The target is the TubC N-terminal docking domain-containing protein from Bacillaceae.

Target sequence: MISQLLNEMYHLNIQLNIKDEKISLIYEDGVLTNDLKQKIKFNKKYLMKRLVENEIAIKKGFQIYNHGDLYEYRYGLGAFIYIERDLEGKSSAWIANYAKNENKPYKVTMISSNTTFDAAFNKAAGFIDWLNKKNGRRVG

Starting binder sequence: MARYSAEELRRLIEEALAEARRQGNPDMEAGAYQLLEYLDEAEPEEYENVARAIRVFTARLELGGEPPGFLPRR

Structure prediction before any mutation:
Amino acid sequence: MISQLLNEMYHLNIQLNIKDEKISLIYEDGVLTNDLKQKIKFNKKYLMKRLVENEIAIKKGFQIYNHGDLYEYRYGLGAFIYIERDLEGKSSAWIANYAKNENKPYKVTMISSNTTFDAAFNKAAGFIDWLNKKNGRRVG
Amino acid sequence: MARYSAEELRRLIEEALAEARRQGNPDMEAGAYQLLEYLDEAEPEEYENVARAIRVFTARLELGGEPPGFLPRR
Repeated sequence: MISQLLNEMYHLNIQLNIKDEKISLIYEDGVLTNDLKQKIKFNKKYLMKRLVENEIAIKKGFQIYNHGDLYEYRYGLGAFIYIERDLEGKSSAWIANYAKNENKPYKVTMISSNTTFDAAFNKAAGFIDWLNKKNGRRVG
Repeated sequence: MARYSAEELRRLIEEALAEARRQGNPDMEAGAYQLLEYLDEAEPEEYENVARAIRVFTARLELGGEPPGFLPRR
């Protein structure tokens, strides 16, 4: 729902910015219909939350797909951490390991299943912090 | 979250294969065939992991068109 709204806005070239805990919109005249205005107003809290969550994830080093449906962090060769939202708004986090040039993982380790995004993100970020502390720096 | 059938997962992989072919991307075509093998080898208890692998694959297949996100920074 929130990702679909953000995608609709993206395709209409409507930009969202967060300033002082408020959303500001930048758009061309005529693209922001009354129906879309009401969707944005009704979902303001959830839109702000998503934008903040995505900013935090980007700062942590995640790549983001489809406005926050999937988050990806590479911590080594063929070694990834994923966070995903389902259609019901629950999140899961897992580690996937791949052999060279293979698109199926040879190992999947669930870190969090069907939780809030905050819970899944905190577990994924904790694993990243543990890796960085053990190695003395992030691997890029 | 609904349980997945083998038929449903195969359909999703075949759609990804068709898109890889449309893009002219032989590495992703090979990847889609690897996912068909993964599905064929999987027990039903592993189908959620197969589905996750399909969604990751699809995201990468579509990456060239995905914007950085709505946030203005970075």

All structures and binding effects described here are predicted by computation, and none has been measured in a laboratory.

## Loop position 70

What does F70W do in the binder's loop?

Result: Predicted binding is unchanged. F70 only grazes target H67, whereas the larger tryptophan lies against target L77, G78, A99 and K100 as the binder repositions. The added contact brings no net gain, and the starting design remains the parent, the best design so far.

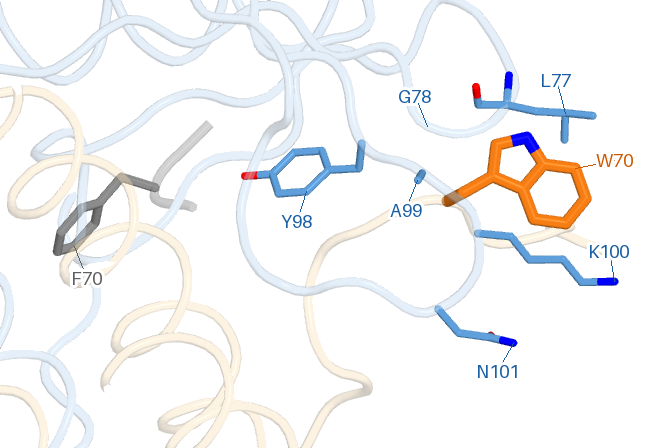
F70W near target L77, G78, A99 and K100, with the old binder overlaid on the new pose and the old side chain gray, the new one orange and target residues blue. Each close-up shows one of several predicted models, with close polar atoms joined by dashes; a bond that most other predictions lack is treated as absent in the text.

## Helix 3, position 52

How does the binder respond to R52N?

Result: Predicted affinity decreases sharply, so R52 stays. Arginine rests against target W94 and M110, while asparagine keeps only W94 and the binder moves. The long, partly nonpolar arginine probably covers this greasy patch in a way a short amide cannot.

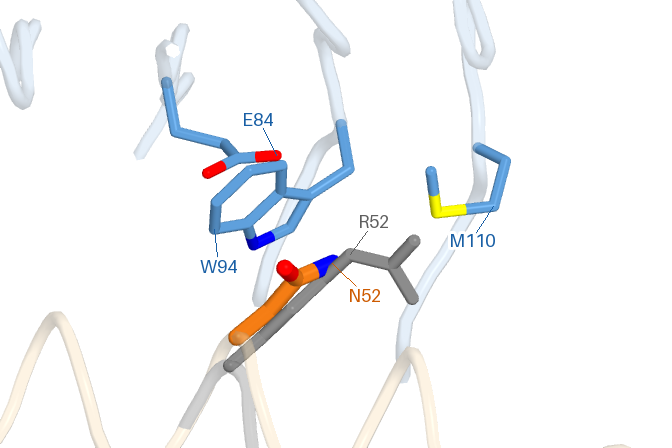
R52N with target E84, W94 and M110.

## Helix 3, position 60

What happens with an aromatic ring here, in R60Y?

Result: The modelled interaction is about as strong as before. R60 only skims target Y65 and N103. In an altered pose, tyrosine contacts target Y65 and E72 and hydrogen-bonds to E72 and Y82, while binder P72 meets target F80. These additions do not explain the neutral outcome, and the parent stands.

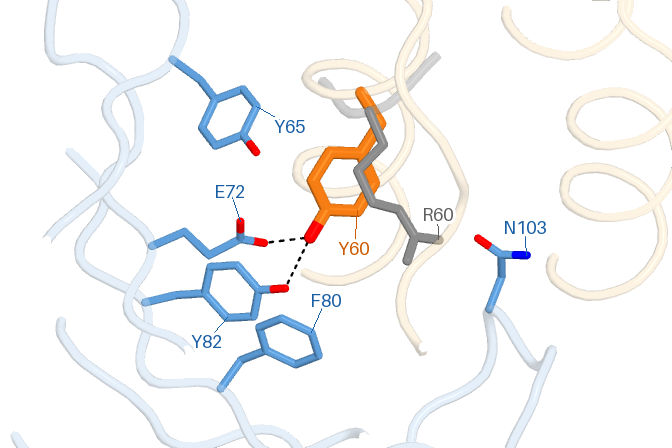
R60Y with target Y65, E72, F80, Y82 and N103.

## Helix 2, position 38

What is the effect of Y38W?

Result: Predicted binding is improved, and this mutant becomes the parent. Both rings lie against target K104 and P105, but the binder settles differently and its L35 now reaches target N103. The broader indole may better cover the proline ring and the lysine's hydrocarbon stem.

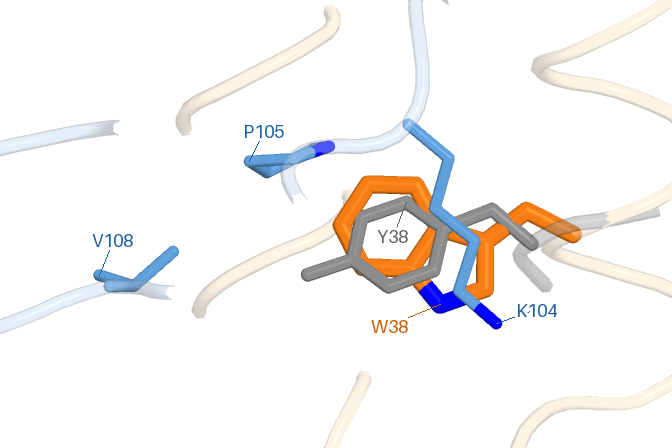
Y38W with target K104, P105 and V108.

## Position 38 again

How does W38F compare with the new parent?

Result: The edit is computed to be unfavorable, so W38 is kept. Phenylalanine still contacts target K104 and P105, but the binder shifts and its L35 trades target N103 for K104. Binder E37 gains a salt bridge to K104, and binder A53 meets P105, evidently without compensating. Ring size may matter, since tryptophan outperforms both smaller aromatics.

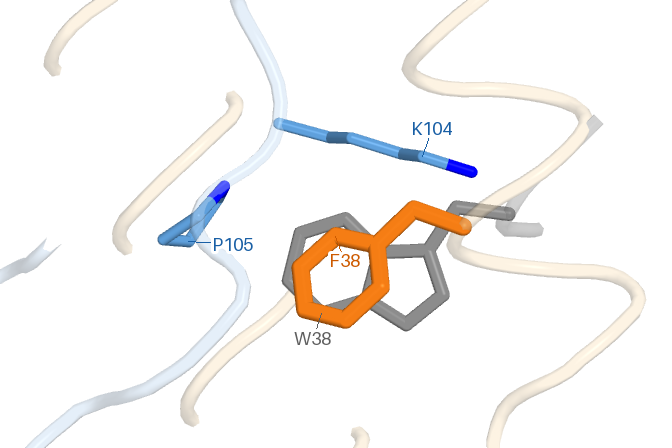
W38F with target K104 and P105.

## Loop position 68

What follows from P68W?

Result: The modelled interaction gets weaker, and the edit is dropped. Proline nestles against target F80 and Y98, whereas tryptophan finds no lasting partner and the binder is displaced. A compact, rigid proline probably suits both this aromatic surface and the loop's shape.

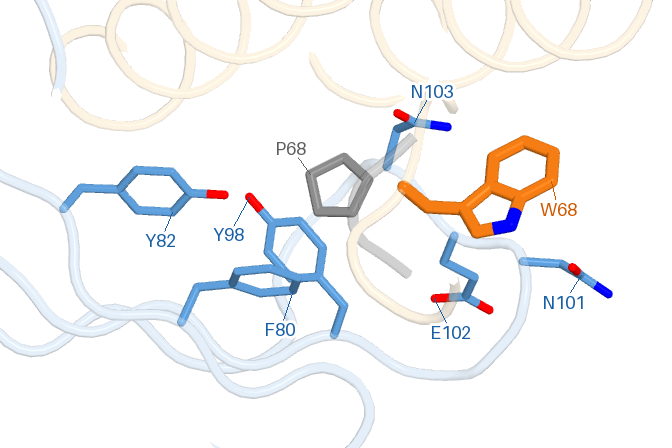
P68W with target F80, Y82, Y98 and N101 to N103.

## Helix 3, position 55

What does exchanging one positive residue for another do in R55K?

Result: Predicted affinity holds steady, and the parent keeps R55. Like arginine, lysine lies against target E84 and forms a salt bridge with it. It also contacts target D69 and hydrogen-bonds to the backbone of D69 and R85. Either positive side chain seems to serve this acidic site.

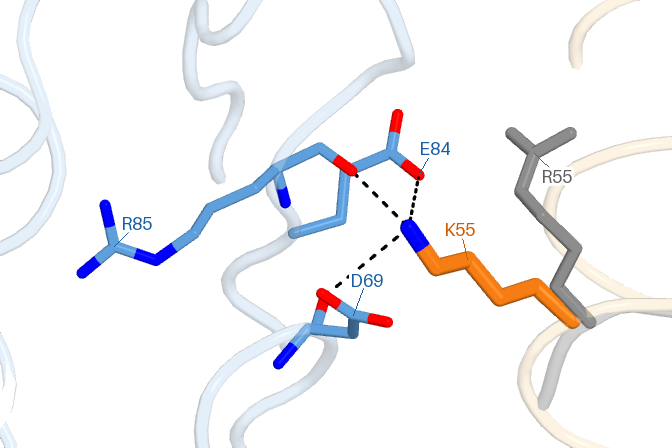
R55K with target D69, E84 and R85.

## Position 68 again

How does the loop take P68K?

Result: This edit is expected to hurt binding and is not kept. The binder adopts another pose, with lysine away from target F80 and Y98 and only brushing target I64 through H67. As with tryptophan, losing proline's fit and backbone restraint is a plausible cause.

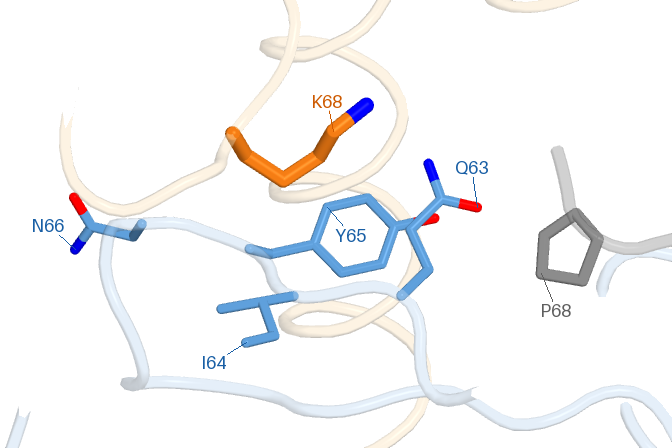
P68K near target Q63, I64, Y65 and N66, with the old binder overlaid on the new pose.

## Loop position 65

What comes of adding a side chain with G65L?

Result: Predicted affinity increases, making Y38W+G65L the parent. Glycine has no consistent contact with the target, while leucine leans on target Y65. Covering more of that ring with a nonpolar side chain likely explains the gain.

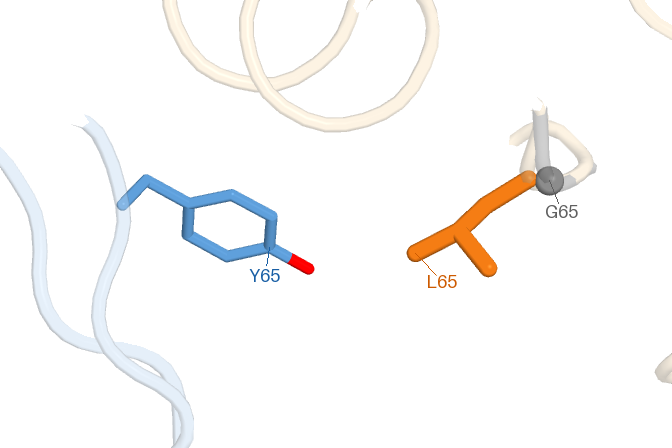
G65L with target Y65.

## Helix 3, position 62

What does removing a negative charge do in E62Q?

Result: The edit is computed to be neutral and is not adopted. Glutamate and glutamine both make only glancing contact with target N66, so the charge appears to matter little.

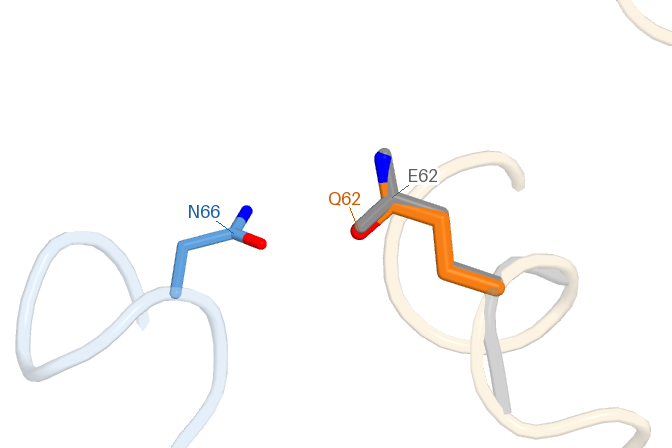
E62Q with target N66.

## Loop position 69

How does the binder fare with G69D?

Result: Predicted binding is greatly reduced, so G69 stays. Glycine's backbone hydrogen-bonds to the backbone of target N101. Aspartate loses that bond and only grazes the surroundings, including target E102. Binder G31, L35 and F57 also let go of target N103, although binder Q34 gains a hydrogen bond to it and binder F70 reaches target L77 and A99. The close backbone approach may require glycine, and an acid near E102 may add repulsion.

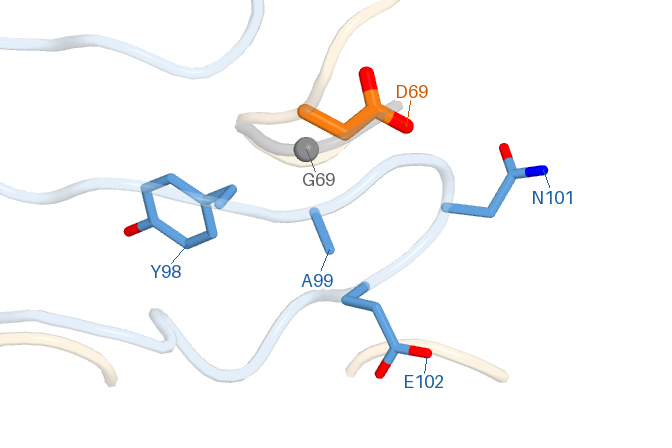
G69D with target Y98, A99, N101 and E102.

## Helix 3, position 59

What difference does a hydroxyl group make in A59S?

Result: Predicted binding stays about level, and the parent is retained. Serine sits against target Y65 just as alanine does, suggesting that either small side chain fits.

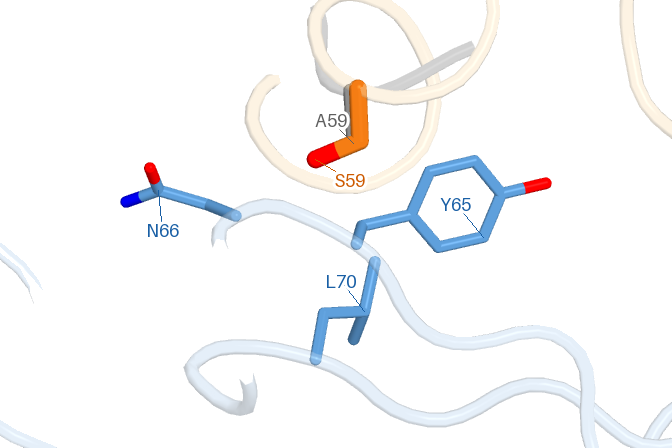
A59S with target Y65, N66 and L70.

## Position 62 again

What does reversing the charge do in E62R?

Result: The modelled interaction is essentially unaffected, so E62 remains. Arginine, like glutamate, only skirts target N66. With negative, neutral and positive residues faring alike, this position seems peripheral.

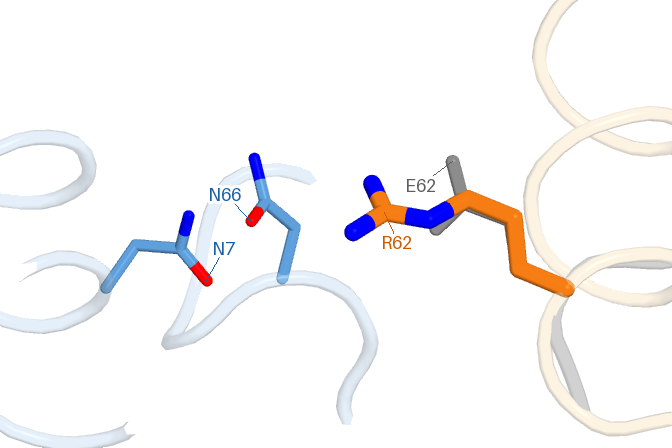
E62R with target N7 and N66.

## A branched residue at position 68

What is the outcome of P68I?

Result: Predicted affinity decreases, and P68 is retained. Isoleucine preserves the contacts with target F80 and Y98, and its backbone hydrogen-bonds to target N103. Binder Q34 also gains a hydrogen bond to N103 but no longer nestles against it, while binder G31 and L35 lose their hold on it. Reaching the aromatic pair is apparently not enough, which points again to proline's shaping of the loop.

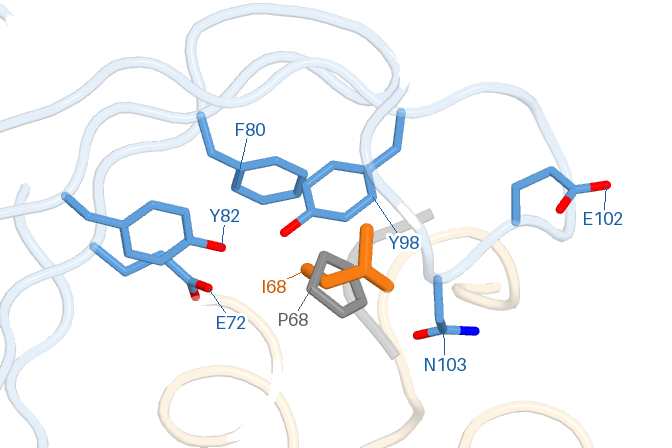
P68I with target E72, F80, Y82, Y98, E102 and N103.

## Helix 3, position 63

How does an acid behave here, in L63D?

Result: Predicted binding is unchanged, and the parent keeps L63. Aspartate contacts target Y65 as leucine does. This contact may be exposed enough to water to tolerate a charge.

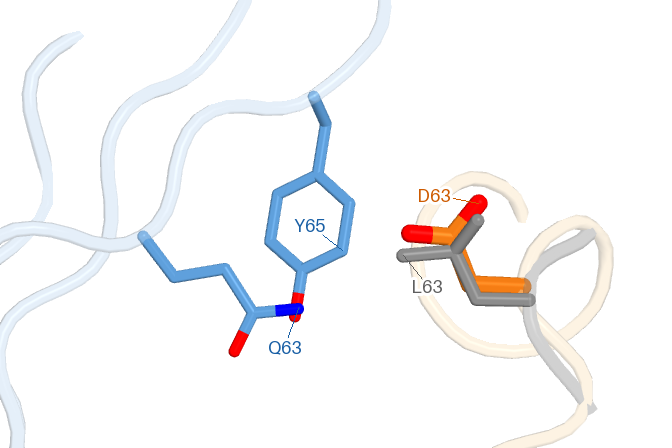
L63D with target Q63 and Y65.

## Helix 3, position 56

What happens with V56Y?

Result: The edit is computed to be strongly unfavorable and is discarded. Tyrosine keeps valine's contacts with target L70 and Y82 and adds contact and a hydrogen bond with target W94. However, binder N49, R52 and R55 lose their close fit against target V108, M110 and E84, respectively. New links from binder R52, E66 and G69 to target E84, R74 and E102 do not offset this. The bulky ring probably disturbs how helix 3 sits on the target's strands.

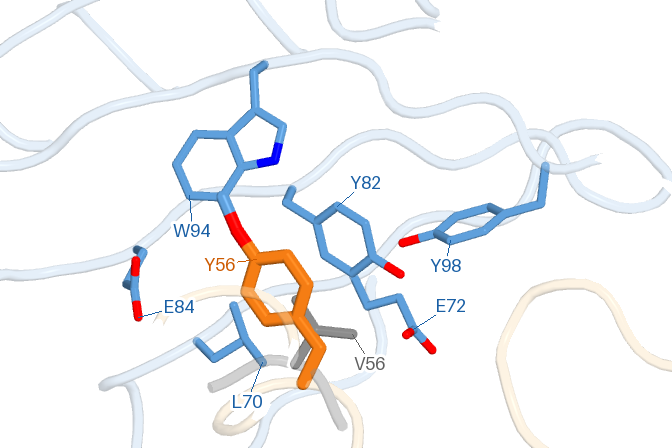
V56Y with target L70, E72, Y82, E84, W94 and Y98.

## What the predictions favor

The best design carries Y38W+G65L. Its predicted binding is much better than the starting design's, and its interface is modelled with confidence.

Final binder sequence: MARYSAEELRRLIEEALAEARRQGNPDMEAGAYQLLEWLDEAEPEEYENVARAIRVFTARLELGLEPPGFLPRR

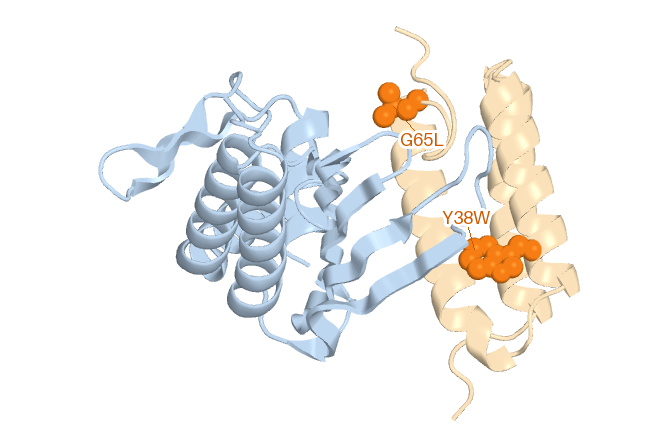
The final complex, with the target pale blue, the binder pale orange and the side chains changed by Y38W+G65L as orange spheres.

On helix 2, the predictions favor a broad tryptophan at binder position 38 against target K104 and P105, with binder G31, Q34 and L35 holding target N103. On helix 3, they favor a long arginine at 52 over target W94 and M110, a compact valine at 56 against L70 and Y82, and a positive residue at 55 beside E84. In the loop, they favor leucine at 65 on target Y65, proline at 68 against F80 and Y98, and glycine at 69 for backbone pairing with N101.

Binder positions 59, 60, 62, 63 and 70 tolerate the edits tried, without predicted benefit. The changes to avoid are a smaller ring at 38, a short side chain at 52, a bulky one at 56, and replacement of P68 or G69. Extra contacts alone are a poor guide, especially when they cost existing ones with target N103 or along the target's strands.